The target is a transcription factor zinc-finger domain-containing protein from Actinomycetota.

Target sequence: MGLTTVGGNMRCPQCRGEDSIEIEIRLKEEDDVQFYSCRLCEAKWWQRDGDTIALGDVLDLASKKK

Starting antibody Fv, with heavy and light chains each numbered sequentially: VH: EVQLVQSGAEVKKPGESLKISCKGSGYDLARHYTGWVRQMPGKGLEWMGIILPGLGLIRYSPSFQGQVTISADKSISTAYLQWSSLKASDTAMYYCARIDENTFGMEFWGQGTLVTVSS VL: DIQMTQSPSSLSASVGDRVTITCRASQSIYKDLNWYQQKPGKAPKLLIYAASNLQSGVPSRFSGSGSGTDFTLTISSLQPEDFATYYCQQGTGFILTFGQGTKVEVK

Structure prediction before any mutation:
Amino acid sequence: MGLTTVGGNMRCPQCRGEDSIEIEIRLKEEDDVQFYSCRLCEAKWWQRDGDTIALGDVLDLASKKK
Amino acid sequence: EVQLVQSGAEVKKPGESLKISCKGSGYDLARHYTGWVRQMPGKGLEWMGIILPGLGLIRYSPSFQGQVTISADKSISTAYLQWSSLKASDTAMYYCARIDENTFGMEFWGQGTLVTVSS
Amino acid sequence: DIQMTQSPSSLSASVGDRVTITCRASQSIYKDLNWYQQKPGKAPKLLIYAASNLQSGVPSRFSGSGSGTDFTLTISSLQPEDFATYYCQQGTGFILTFGQGTKVEVK
């Protein structure tokens, strides 16, 4: 379970507010993904290296990094 | 067909341990969020916590942090809710539900496990 | 944490009545709100997701509206099978919160 950080410069893609929960998940020592949930709206999304990715792809990454 | 099947009703005494289960069939529970919900007799629904087993992600409601343990066994598509020492106030119906990744709504629910804790 | 307050706690109604139930969030949740129906001895059933979207298989007499802090579930013409308890629920981050419930009883 990664640290929860409010994304100060992260803008919600739905409501454009700047008040989101960030949770960082370490898949391997050098490979992290982030979960975001907007505190102001319903938007939930994942990112890897700054790019939005689907949850299914995050799960696939986790299963392949043994 | 997506189903969540929970373990059967339990009658326990205060101080005893308990682990109840929620088996997902028709899908791989490890790839989906599963939540646990408590409903005390005659009372409303209370969210307890969430697990995403494929990422080892577990989060608890502040009211339940330290009071229960949520876990899963990915190999058998099963989530668990566990107490190390039951209290009479733990008497309730416990539901598991699959939580949608986009809406965080719960379309699929288990049938419930009634836990009765009395002297 | 976000608190969800439903009103009324209970109401009495007759078949054919228009029933309105409200849910208020302690802070803005935009449209991050789901509605459930629960009958005695049964698991809850999802009715509405994202404030206003009807779940598949749910009759069109059910509707949801609102955004921000104030949300409404409406049953346009109450049917015998609609006597039940209704809950709202929000999900921001991994913290979910239910309202206290509204019991709709036969008059």

All structures and binding effects here are computed predictions that have not been tested by experiment.

## Mutant 1: light Y30K

Light Y30K is predicted to be an affinity-neutral swap. In CDR-L1, tyrosine rests against target Q14 and C41, whereas lysine keeps only C41. Heavy Y33 also loses contact with target L55. These losses appear to cost little, and the starting design remains the baseline.

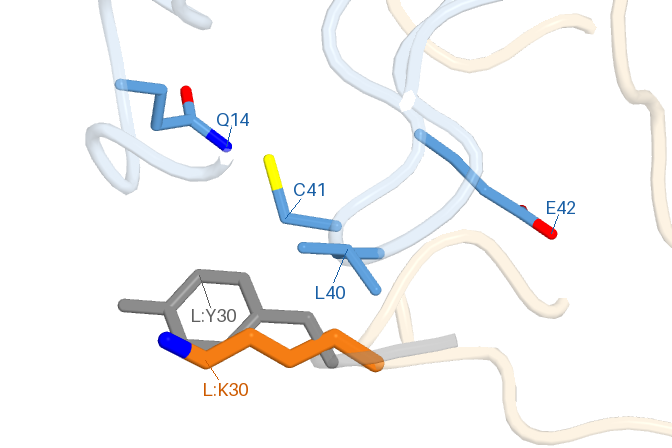
Light Y30K near target Q14, L40, C41 and E42, with the old side chain gray, the new one orange and target residues blue. Dashes in these pictures mark polar contacts in a single prediction; the discussion ignores those that don't recur across predictions.

## Mutant 2: heavy L55N, light Y30R

Carrying heavy L55N and light Y30R, the binder is predicted to bind less well than the baseline. Heavy L55, in CDR-H2, normally nestles against target W46, V58 and L59. Polar asparagine probably suits this hydrophobic patch poorly, but the mutant cannot be placed reliably, and neither swap is tested alone.

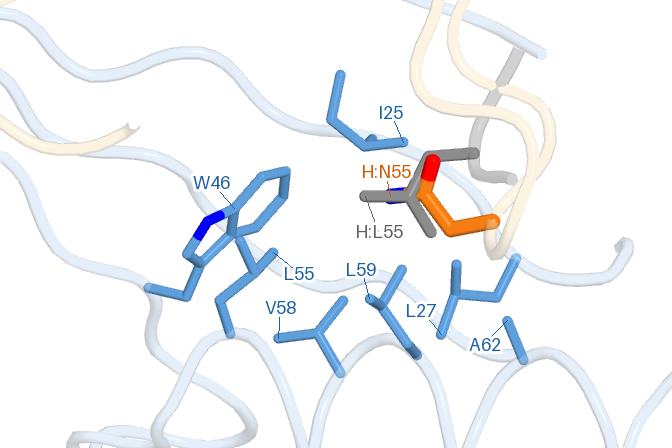
Heavy L55N among target residues including W46, V58 and L59.

## Mutant 3: light K31S

Light K31S is expected to leave binding about as it is. The CDR-L1 lysine has no stable target contact, and serine only grazes target C41, while light Y30 trades target Q14 for L40. The swap is not retained.

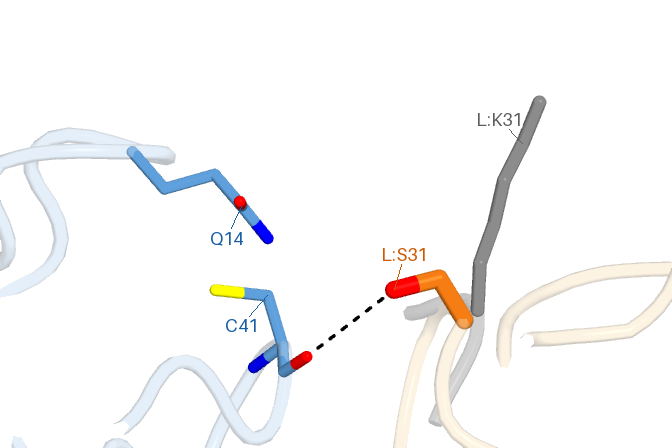
Light K31S beside target Q14 and C41.

## Mutant 4: heavy R31I, light G91W

The predicted effect of heavy R31I with light G91W is strongly detrimental. In CDR-H1, heavy R31 forms a salt bridge with target D60, hydrogen-bonds to the backbone of target G56 and leans on target L59. In CDR-L3, the light G91 backbone bonds to target K44. No dependable pose emerges, so lost charge pairing and crowding by tryptophan are only possible explanations.

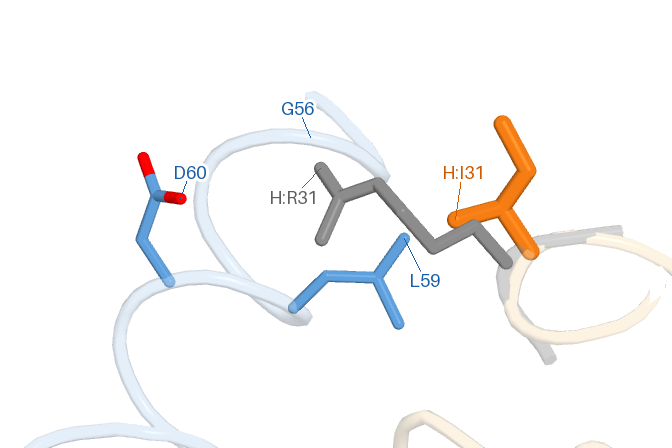
Heavy R31I with target G56, L59 and D60.

## Mutant 5: light Y30N

Light Y30N leaves modeled binding essentially unchanged, and the baseline stands. Like lysine, asparagine keeps target C41 and gives up target Q14, again suggesting that the aromatic ring is dispensable.

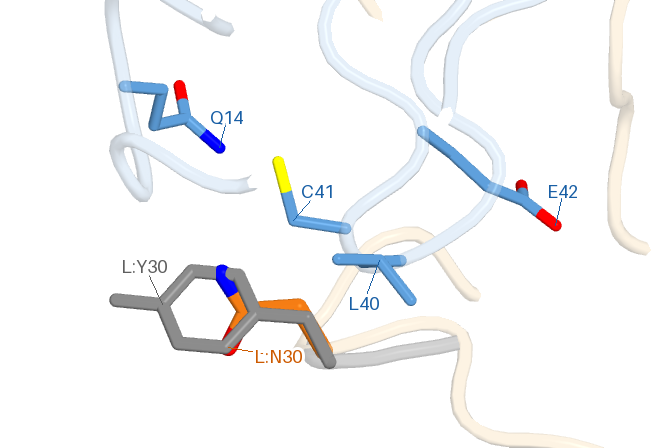
Light Y30N near target Q14, L40, C41 and E42.

## Mutant 6: heavy M106L, light G91A

Heavy M106L with light G91A is a predicted affinity-enhancing change and becomes the baseline. The light A91 backbone hydrogen-bonds to target E42 as well as K44, and heavy F104 gains contact with target F35. Neither residue at heavy 106, in CDR-H3, consistently reaches the target. Alanine may steady its loop by restricting backbone motion, although an indirect contribution from leucine is also possible.

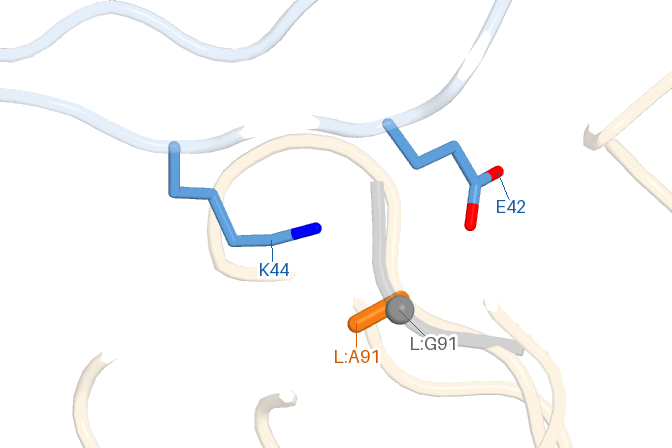
Light G91A beside target E42 and K44.

## Mutant 7: heavy N102E, light I29F

With heavy N102E and light I29F, predicted binding roughly matches the baseline, and neither swap is kept. Heavy 102 goes from brushing target K44 to forming a backbone hydrogen bond with it, while light 29 loosens its contact with target E42. Hydrogen bonds from light A91 to target K44 and light T92 to target E42 disappear, perhaps canceling the gain.

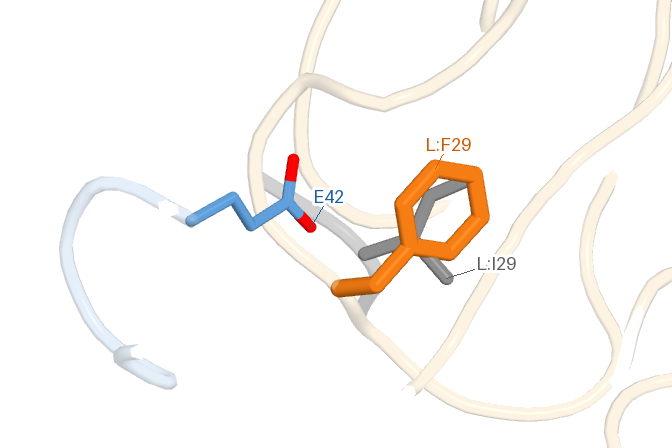
Light I29F near target E42, with the old binder superimposed on the new pose.

## Mutant 8: heavy R59F, light A91L

Heavy R59F with light A91L is expected to weaken binding. Phenylalanine settles against target I23, which arginine only skims. Leucine lies against target K44 but lacks alanine's backbone bonds. Heavy F104 loses target F35, light I29 loses target E42, and the salt bridge from light D32 to target K44 breaks. The added hydrophobic contact apparently fails to repay these losses.

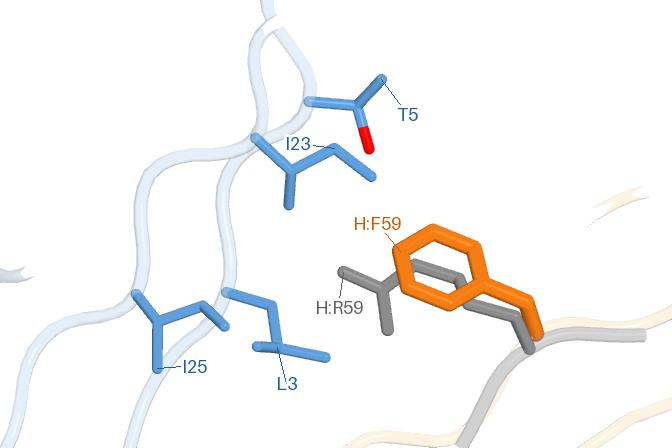
Heavy R59F with target L3, T5, I23 and I25.

## Mutant 9: light I29T, light Y30T

The computed effect of light I29T with light Y30T is neutral, so the baseline holds. Light 29 exchanges contact with target E42 for a main-chain hydrogen bond to target C41, while light 30 leaves target Q14 and C41 to bond with E42. Light K31 gains target C41, but heavy L57 loses target I25 and light D32 stops pressing against target E42. The contacts seem rearranged without net benefit.

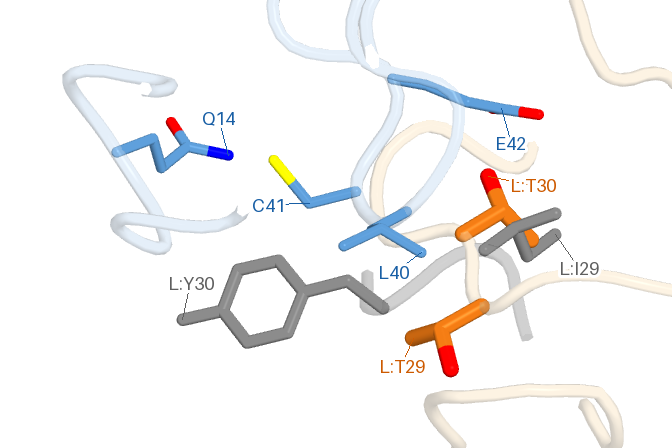
Light I29T and Y30T near target Q14, L40, C41 and E42.

## Mutant 10: heavy L57F, heavy F104Y

Heavy L57F with heavy F104Y greatly weakens predicted binding. Heavy 57 gives up target I25 for a glancing contact with target I23. In CDR-H3, tyrosine keeps target K44 but loses target F35. Its hydroxyl may fit poorly beside that nonpolar ring, though either swap could be responsible.

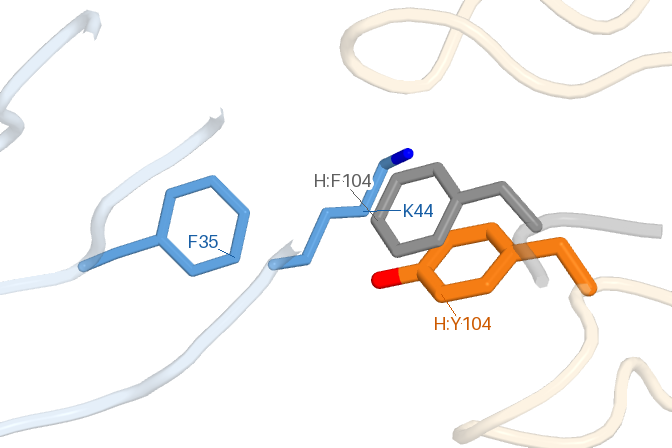
Heavy F104Y beside target F35 and K44.

## Mutant 11: light T92S

Light T92S is predicted to enhance affinity and joins the baseline. In CDR-L3, threonine hydrogen-bonds to target E42, whereas serine, a methyl group smaller, only brushes target I21, S37 and E42. The gain belongs to this swap alone, but the contacts do not explain it.

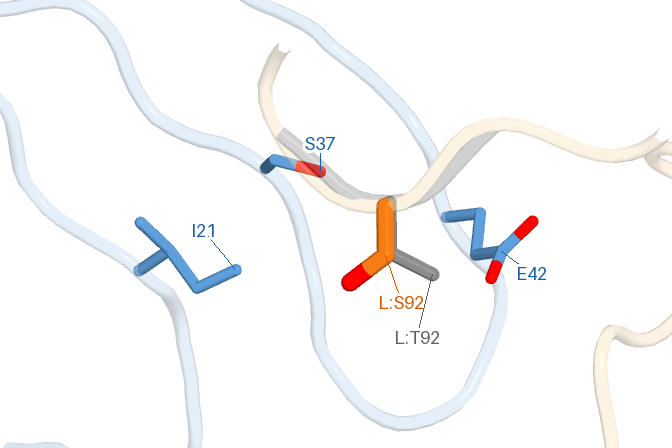
Light T92S with target I21, S37 and E42.

## Mutant 12: heavy N102D, light D32G

Carrying heavy N102D and light D32G, the binder improves on the baseline in predicted binding, and both swaps are kept. Light D32 pairs with target K44 but also sits against the negatively charged target E42. Glycine gives up the salt bridge and removes the like-charge contact, and light Q90 now meets E42. Heavy D102 lightly contacts target K44, which the baseline asparagine does not. Relief of repulsion is plausible, but the new aspartate may also help.

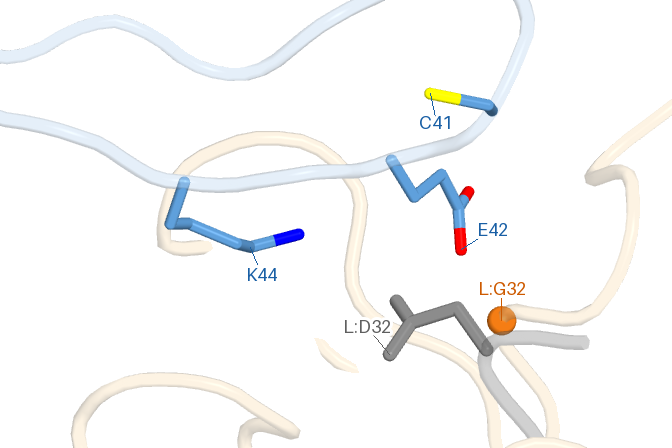
Light D32G near target C41, E42 and K44.

## Mutant 13: heavy R31Y, light Y30L

Heavy R31Y with light Y30L is expected to weaken binding. Heavy Y31 keeps target L59 and hydrogen-bonds to target D60, but lacks the salt bridge and the bond to target G56. Light L30 trades target Q14 for C15 and L40, adding a main-chain bond to the latter, while heavy L52 loses target L55. Because light 30 tolerates lysine and asparagine, losing the arginine is the likelier cause.

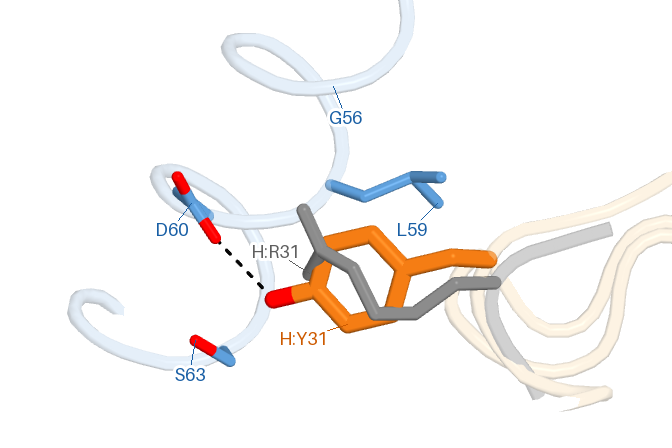
Heavy R31Y with target G56, L59, D60 and S63.

## Mutant 14: heavy A30V, light G32L

The modeled effect of heavy A30V with light G32L is severely detrimental. Heavy 30 only skims target L59 either way. Leucine presses on target E42, which glycine scarcely reaches, while light Q90 loses E42 and heavy Y33 loses its hydrogen bond to target W46. Bulk at light 32 may shift how the binder sits.

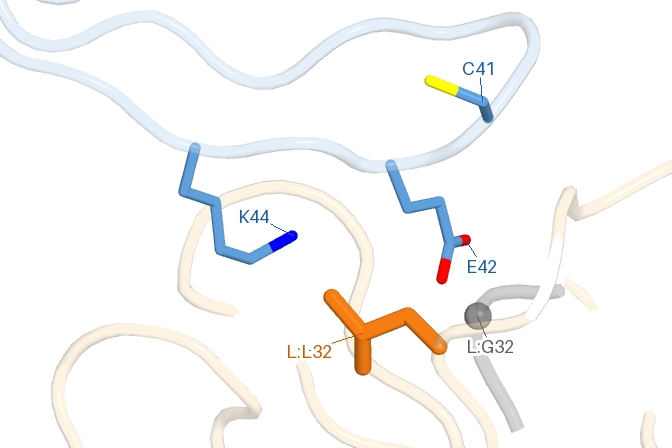
Light G32L beside target C41, E42 and K44.

## Mutant 15: light Q90K, light A91N

Light Q90K with light A91N sharply weakens predicted binding. Lysine lacks glutamine's contact with target E42, and asparagine keeps the backbone bond to target K44 but not to E42. The bond from heavy Y33 to target W46 is again lost. Either swap may distort CDR-L3.

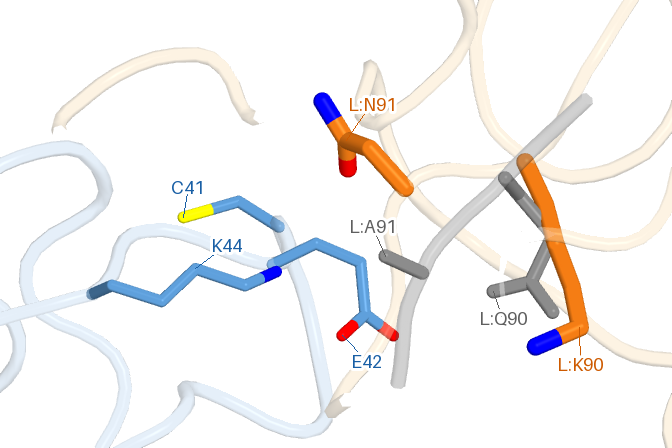
Light Q90K and A91N near target C41, E42 and K44.

## Mutant 16: heavy L57K, light A91K

Heavy L57K with light A91K is predicted to reduce affinity greatly. Heavy 57 remains in only marginal contact. Light K91 gains a salt bridge with target E42 and lies against target K44, but loses the backbone bond to it. Heavy Y33 loses its bond to target W46, and heavy L52 and F104 lose target L55 and F35, respectively. A new charge pair apparently cannot offset this wider disruption.

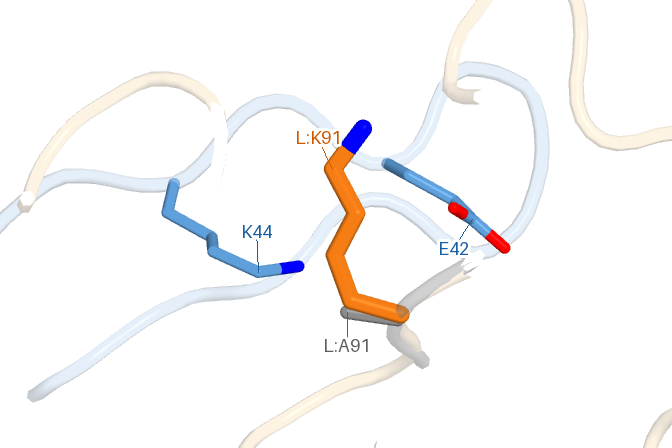
Light A91K beside target E42 and K44.

## The resulting design

The best design is mutant 12, which carries heavy N102D and M106L with light D32G, G91A and T92S. It is predicted to bind far better than the starting design, and its interface is modeled with confidence.

Final sequence: VH: EVQLVQSGAEVKKPGESLKISCKGSGYDLARHYTGWVRQMPGKGLEWMGIILPGLGLIRYSPSFQGQVTISADKSISTAYLQWSSLKASDTAMYYCARIDEDTFGLEFWGQGTLVTVSS VL: DIQMTQSPSSLSASVGDRVTITCRASQSIYKGLNWYQQKPGKAPKLLIYAASNLQSGVPSRFSGSGSGTDFTLTISSLQPEDFATYYCQQASGFILTFGQGTKVEVK

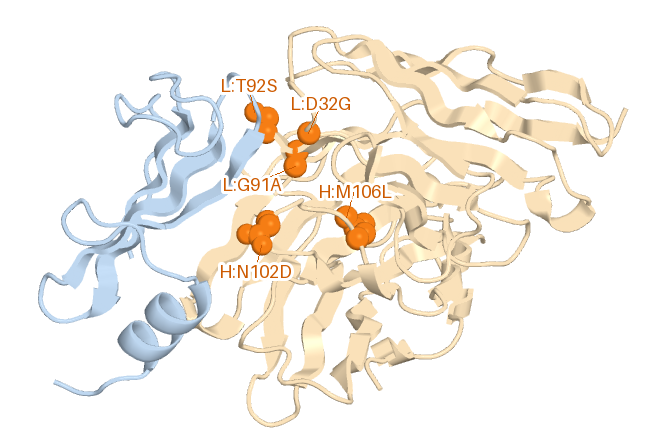
The final complex, with the target pale blue, the binder pale orange and side chains that differ from the start as orange spheres.

Around the target's helix, the predictions favor arginine at heavy 31 to pair with target D60, and leucines at heavy 52 and 55 to cover the hydrophobic surface around target L59. Heavy Y33 adds a hydrogen bond to target W46. On the strands, phenylalanines at heavy 104 and light 94 meet target F35, although light 94 is never varied.

Near target E42 and K44, the predictions favor backbone hydrogen bonds and small side chains: glycine at light 32, alanine at light 91 and serine at light 92, alongside light Q90. Light 30 is more permissive. They argue against bulk at light 32 or 91, losing the heavy 31 arginine, and adding polarity at heavy 55 or 104, though each of these cautions rests on paired swaps.